# Changing a nanobody against a Weissella phosphoesterase

Target, a phosphoesterase from Weissella (possibly one domain of it): MDYLLVSDAHGDIGILRQLFTTYRGKVTAMFYAGDSELLARDAVFNDVQTVGGNMDYDPAFAEDVLYVDDLSRIFMAHGHRYDTNYTLDALLAAGQKRDADFIVTGHTHQLGVEWFGETLVINPGSISAPRGQYRDIGGTYAILTVTETNIEVTFFDRQMNPVPHLSFNWQK

Starting nanobody, numbered sequentially like the target: QVQLQESGGGLVQAGGSLRLSCAASGNIIHNYAIGWYRQAPGKEREFVAGIFYESTNEADSVKGRFTISRDNAKNTVYLQMNSLKPEDTAVYYCAAERMLLSLEYWGQGTQVTVSS

In silico complex, binder last:
Amino acid sequence: MDYLLVSDAHGDIGILRQLFTTYRGKVTAMFYAGDSELLARDAVFNDVQTVGGNMDYDPAFAEDVLYVDDLSRIFMAHGHRYDTNYTLDALLAAGQKRDADFIVTGHTHQLGVEWFGETLVINPGSISAPRGQYRDIGGTYAILTVTETNIEVTFFDRQMNPVPHLSFNWQK
Amino acid sequence: QVQLQESGGGLVQAGGSLRLSCAASGNIIHNYAIGWYRQAPGKEREFVAGIFYESTNEADSVKGRFTISRDNAKNTVYLQMNSLKPEDTAVYYCAAERMLLSLEYWGQGTQVTVSS
């Protein structure tokens, strides 16, 4: 099962429309981890699991999502309510309380992956305003791939090419 | 709290080699992106090489000449610098970044001077 992970577009509706249109029907589910600066009812979010971030003022955005299928329990929150610039403790606790296999977050604009026991935390980075060591890529998203035995996370650039050296693979 | 200490800098002739070491306090091997950066006089600090899990990346300006590696047992990251040029003269910094957070730690730097 493949999951598209996108975050922190900050008004860049063009890239969101391109990504979600391209991947619709080609992945199991699509996720947007907040800070779009759009309206929750914008058609760009059709068939997308979506949360609001700290720059989203539309109260119709969900604060968090729990997505469940046969292989995965995915908890998503933007992270701003969990102080994720400074700690993962509250976010991790919230996801683990829901028995999440995967926690998807945004807010920091920094791509990353990190295991906490059997829970993987993923930030796809900002598609439009990246920060940190990989900011010179110019924006990223991720695909999480889950099988009965394997977990893979690959980061992509805005041209939908895999970023060299940012593909990670683990056995269950 | 992570603390980083660079070593191995010095004066070297063009075409020579140096190996920089970044010794870390704390266990940074698993979850941090570790990078080397350099700053020449009058220039901005620039990325040189990084390691994150098993993935390494070298800047185009040093690719094929510099190699990043680590020794997990010593909690140490290395920068092997070969075929050194005068343009490589800079202060070299080690940095550790907790990628899921906005937290980064920097060493104090080590001077590398390449004479012609």

Every structure and binding outcome here is computed, and none is measured.

## Design 1: S102->T

Relative to the starting nanobody, our first incumbent, is the S102->T variant a tighter or a looser binder?

Prediction: Neither. In CDR3, S102 hydrogen-bonds to target N85, including backbone to backbone. Threonine keeps that backbone pairing and adds packing against target N85 and T108, to no apparent benefit. The incumbent stays.

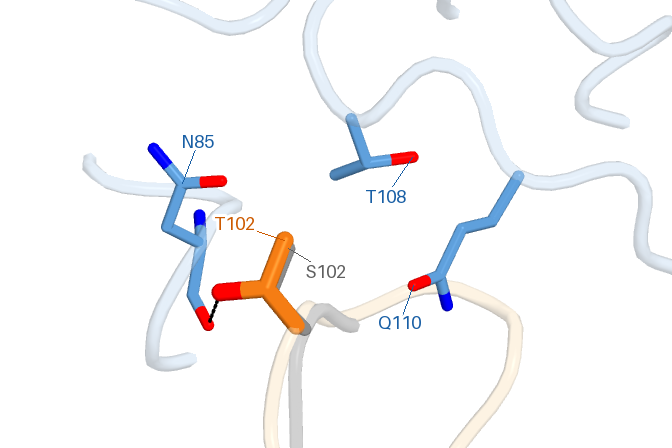
S102->T beside target N85, T108 and Q110, with the old side chain gray, the new one orange and target residues blue. These views use one predicted model apiece and draw its polar contacts as dashes; a bond that most other predictions lack is treated as absent in the text.

## Design 2: L100->V

Is binding lower or higher after L100->V?

Prediction: Much lower. CDR3's L100 nestles among target L88, G112, E114, V121 and N123. With valine the complex cannot be placed reliably, so its contacts are unknown. A shorter side chain may fail to fill this partly hydrophobic site. Leucine stays.

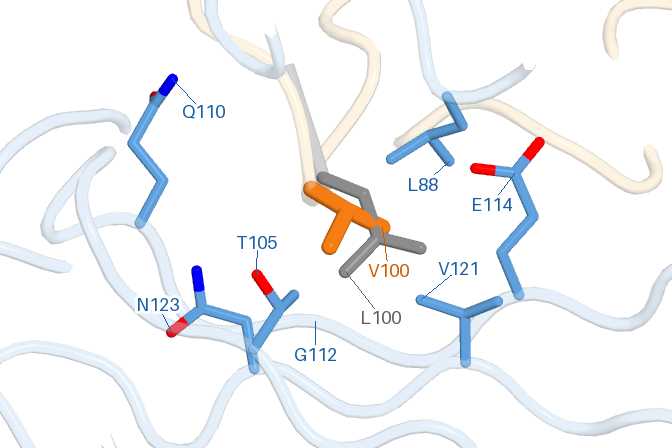
L100->V with target L88, G112, E114, V121 and N123.

## Design 3: Y53->K

If Y53->K went into the binder, would the complex be more or less stable?

Prediction: More stable. In CDR2, Y53 lies against target V113 and F168 and hydrogen-bonds to the V113 backbone. Lysine keeps only the F168 contact.

Elsewhere, binder E97 and L103 gain packing on target Q133 and Y86, respectively. Binder L100 gains a backbone hydrogen bond to target T108, while M99 loses its bond to target Q110. A flexible side chain in place of a ring may let CDR3 settle better. This design becomes the incumbent.

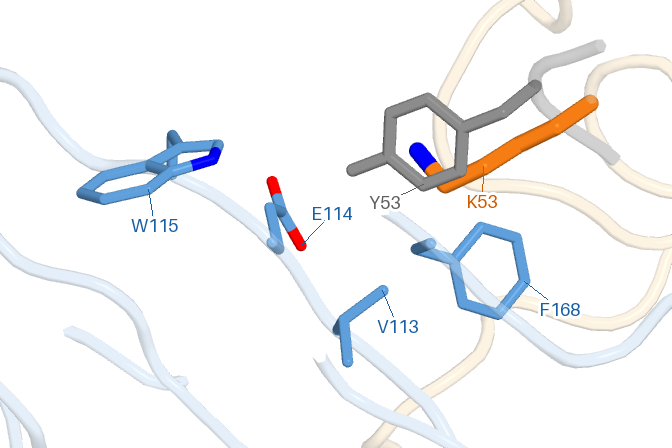
Y53->K with target V113, E114, W115 and F168.

## Design 4: L101->T

Which direction does affinity move with L101->T?

Prediction: It stays about level. CDR3's L101 rests on target Y86, T87 and L88. The smaller threonine retains L88 and adds a backbone hydrogen bond to target Q110, while binder L100 loses its bond to target T108. The leucine's wider packing seems dispensable, but the incumbent stands.

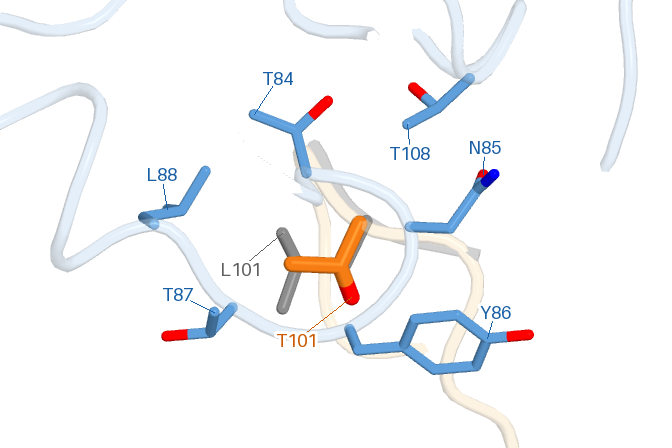
L101->T with target Y86, T87, L88 and T108.

## Design 5: S102->N

Is the S102->N variant better, worse or a tie?

Prediction: A tie. Asparagine gives up serine's bonds to target N85, instead touching Q110 and hydrogen-bonding to the Q133 backbone. The nanobody shifts: its F47 moves from target Q133 to H165, its F52 gains target V113 and E114, and its N31 releases E114. These exchanges appear to balance, and serine stays.

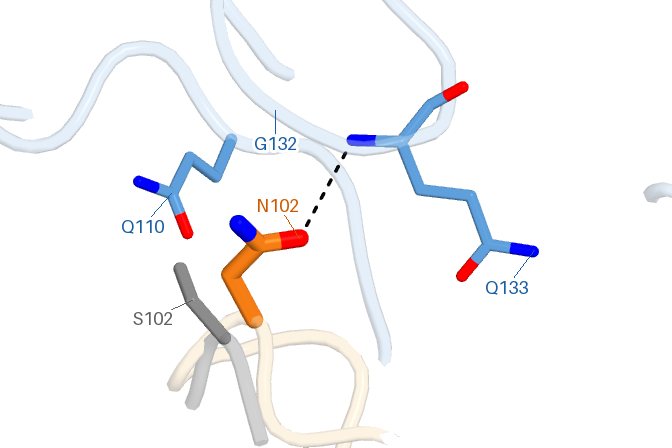
S102->N with target Q110, G132 and Q133, the old binder laid onto the new pose.

## Design 6: L101->I

Would the L101->I variant outcompete the incumbent for the target?

Prediction: No, it would plausibly lose. Isoleucine keeps leucine's partners, adds target T84 and makes a backbone hydrogen bond to Q110. However, binder L100 loses its bond to target T108, and binder L103 leaves target Y86.

Branching next to the backbone cannot be the whole explanation, since threonine branches there too. Perhaps branching combined with greater bulk disturbs the loop. Leucine stays.

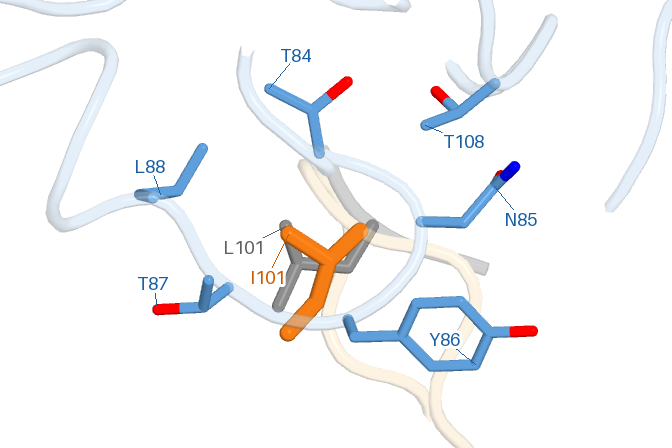
L101->I with target T84, Y86, T87 and L88.

## Design 7: I34->T

Does I34->T give a tighter or a looser binder than the incumbent?

Prediction: Looser. I34 in CDR1 only grazes target Q133, and threonine makes no lasting contact. Binder F47, F52 and N31 exchange partners just as in design 5, which tied, so the contacts do not explain the loss. A polar residue may give the loop less internal support. The change is dropped.

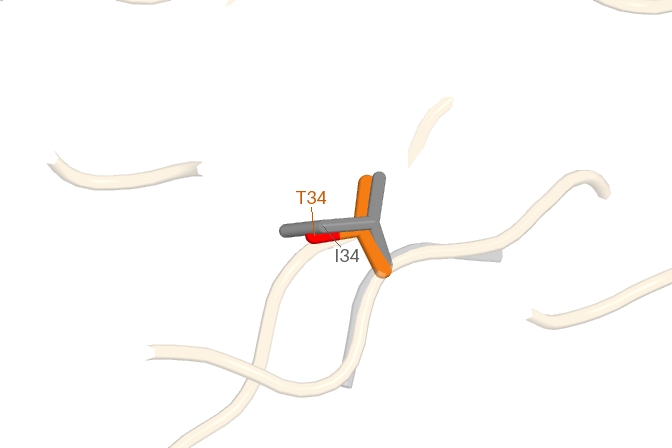
I34->T, the old binder laid onto the new pose, with no target residue near enough to draw.

## Design 8: F52->L

After F52->L, is binding lower or higher?

Prediction: Higher. CDR2's F52 sits against target Y134 and F168. Leucine keeps F168 and reaches W170, with both packing and a backbone hydrogen bond.

The pose shifts, moving binder K53 from target F168 to W115 and W170, and binder F47 from target Q133 to H165. Binder S55 loses its bond to the target H165 backbone. The smaller hydrophobic side chain may let CDR2 fit more closely against the target's aromatic rings. This is the new incumbent.

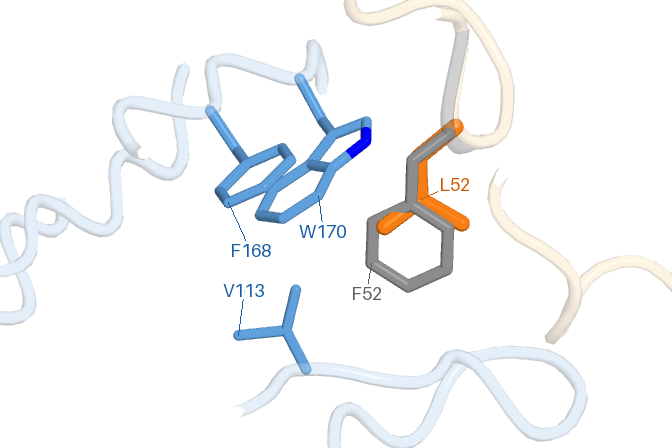
F52->L with target V113, F168 and W170, the old binder laid onto the new pose.

## Design 9: M99->L

Would M99->L make the complex more or less stable?

Prediction: Much less stable. CDR3's M99 touches target G112, Y134 and F168. Leucine keeps G112 and Y134 but misses F168, and binder E97 loses its hydrogen bond to Y134. Methionine's long, unbranched chain probably reaches between the rings in a way leucine cannot. Methionine stays.

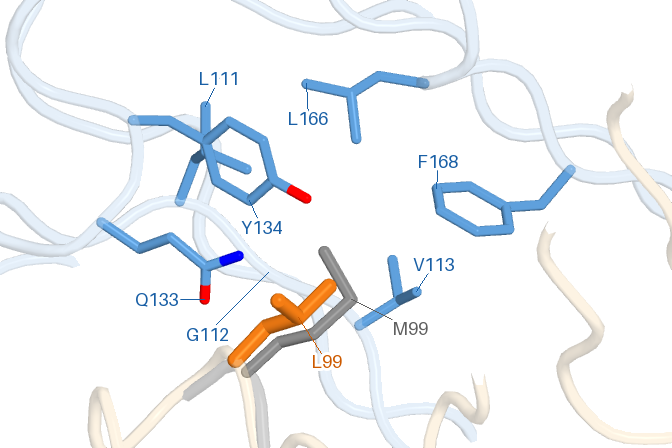
M99->L with target G112, Y134 and F168.

## Design 10: L100->F

Which way does L100->F move the affinity?

Prediction: Downward. Binder L100 now contacts target L88, G112, V113, E114, V121 and N123. Phenylalanine keeps them all and adds I122, so lost contacts are not the cause. Taken with the valine result, this suggests a site suited to leucine's size and shape, which a rigid ring may crowd. The incumbent holds.

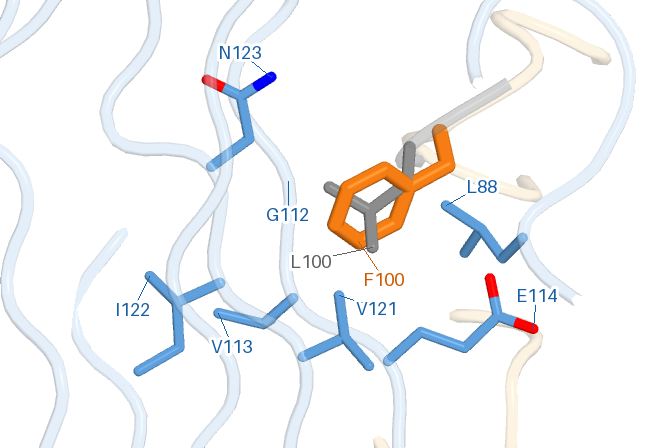
L100->F with target L88, G112, V121, I122 and N123.

## Design 11: S55->P

How would you tag the S55->P variant: better, worse or tie?

Prediction: Far worse. CDR2's S55 lies along target F168, N169 and W170, hydrogen-bonding to the N169 backbone. Proline merely brushes N169. Binder E54 also loses its bond to the target Q171 backbone, although binder N57 gains one to that of H165.

Proline has neither a hydroxyl nor a backbone NH, and its rigidity probably hinders close pairing with this strand. Serine stays.

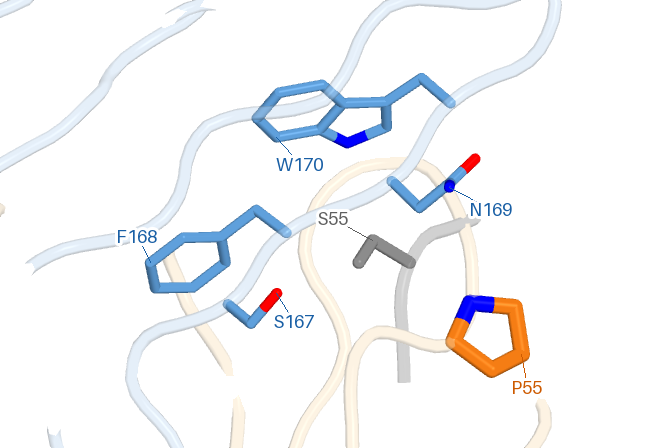
S55->P with target F168, N169 and W170.

## Design 12: S55->D

Would the S55->D variant beat the incumbent to the target?

Prediction: No, it would plausibly lose by a wide margin. No dependable pose emerges to compare with serine's hold on target F168, N169 and W170. Aspartate is larger and charged, and its side chain cannot donate a hydrogen bond. Both results here suggest a need for a small, neutral donor. The change is dropped.

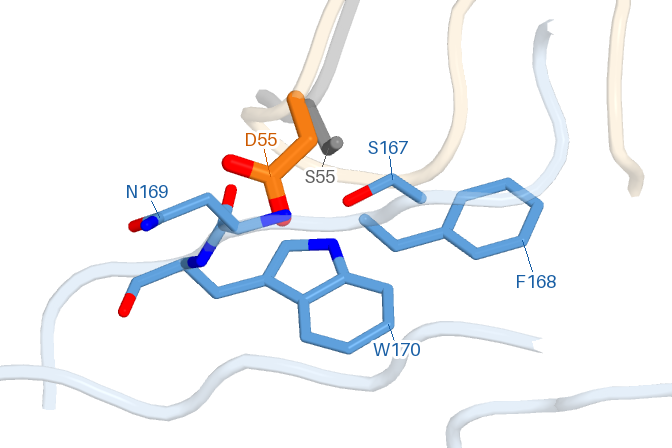
S55->D with target F168, N169 and W170, the variant laid onto the earlier design's pose.

## Design 13: A33->L

Against the incumbent, is the A33->L variant a tighter or a looser binder?

Prediction: Tighter. A33 in CDR1 has no lasting contact with the target, whereas leucine just reaches target Y134 and F168. It may fill a gap beside the rings that binder M99 touches, though such light contact explains the gain only in part. This design takes over as incumbent.

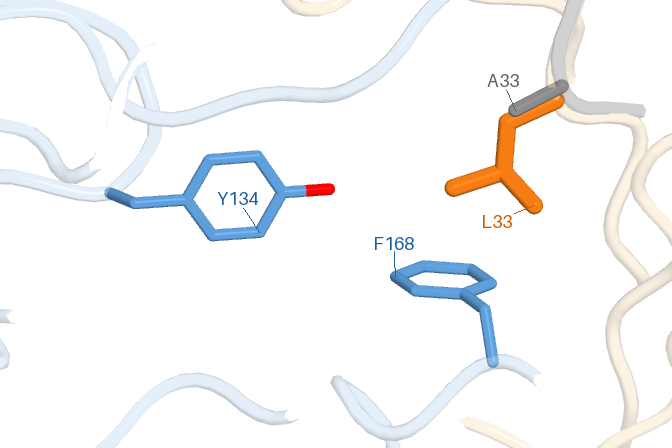
A33->L with target Y134 and F168.

## Design 14: L52->F

Does L52->F leave binding lower or higher?

Prediction: Lower. Phenylalanine preserves leucine's packing on target F168 and W170 and the backbone hydrogen bond to W170. It also reaches target V113, E114 and W115, while binder E97 gains packing on target Y134.

Touching more need not mean fitting better. As in design 8, the predictions prefer leucine, perhaps because the ring is too bulky. Leucine stays.

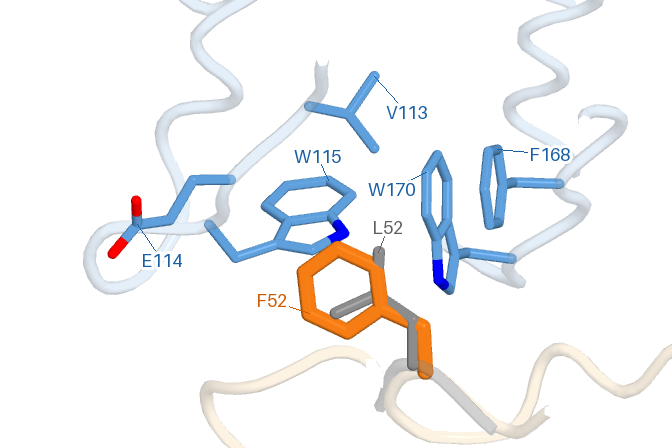
L52->F with target V113, E114, W115, F168 and W170.

## Design 15: E104->K

With E104->K in the binder, is the complex more or less stable?

Prediction: About equally stable. CDR3's E104 leans on target Q133. Lysine makes only glancing contact there, while binder R98 adds packing on target E114. Charge seems to matter little beside this neutral glutamine. The incumbent remains.

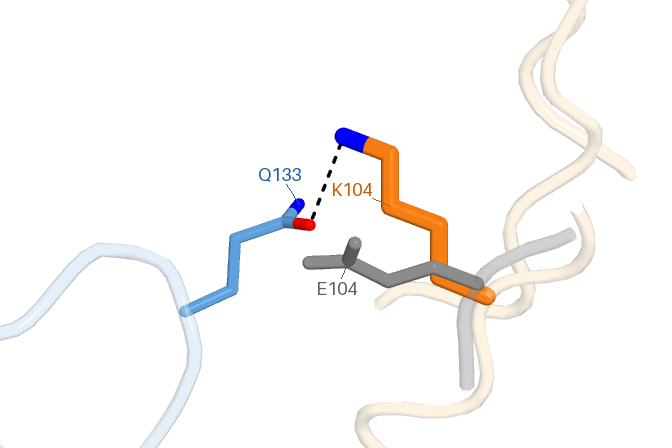
E104->K with target Q133.

## Design 16: S102->G

Where does affinity go with S102->G?

Prediction: Essentially nowhere. In the incumbent, binder S102 hydrogen-bonds to the target Q133 backbone. Glycine loses that bond and only skims target Q110. Since threonine and asparagine also tied, this side chain appears to contribute little. Serine stays.

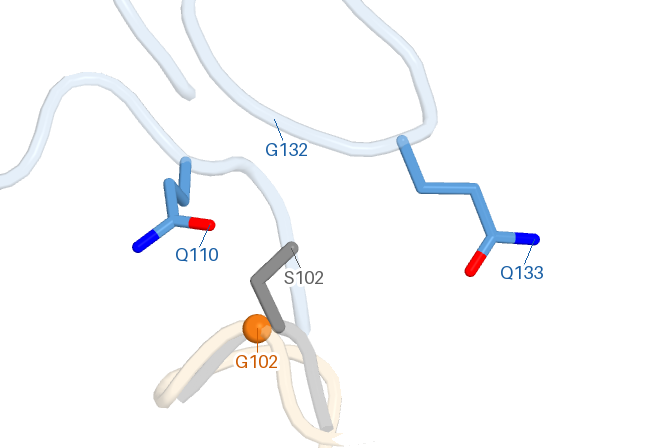
S102->G with target Q110, G132 and Q133.

## What this target wants

The best design is design 13, which carries Y53->K, F52->L and A33->L. It has a confidently modelled interface and is predicted to bind far better than the start.

Final sequence: QVQLQESGGGLVQAGGSLRLSCAASGNIIHNYLIGWYRQAPGKEREFVAGILKESTNEADSVKGRFTISRDNAKNTVYLQMNSLKPEDTAVYYCAAERMLLSLEYWGQGTQVTVSS

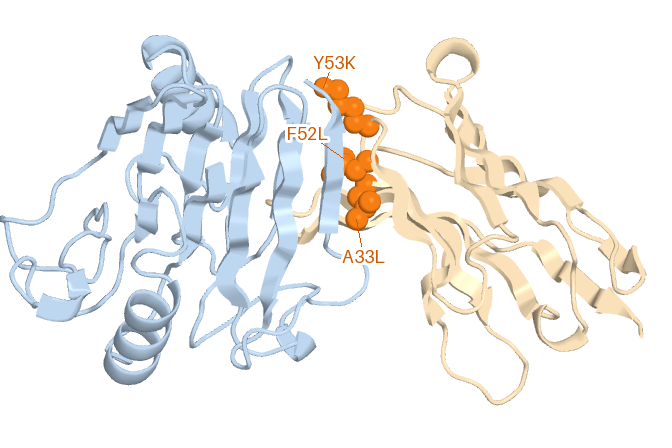
The final complex, target pale blue and binder pale orange, with the side chains changed from the start as orange spheres.

In CDR3, the predictions favor leucine at 100, in the site lined by target L88, G112 and V121, and flexible methionine at 99, against target Y134 and F168. Beside them, binder R98 forms a salt bridge with target E114, and E97 hydrogen-bonds to target Q133 and Y134, though neither binder residue was varied.

In CDR2, they favor leucine at 52 against target F168 and W170, lysine at 53 over W115 and W170, and small, neutral serine at 55 beside the N169 backbone. In CDR1, they favor hydrophobic leucine at 33 and isoleucine at 34. Binder positions 102 and 104 tolerate the changes tried, and 101 accepts threonine.

The predictions argue against aromatic rings at binder positions 52, 53 and 100, valine at 100, leucine at 99, isoleucine at 101, threonine at 34, and proline or aspartate at 55. Overall, they favor side chains whose shape suits the site over those that simply touch more of the target.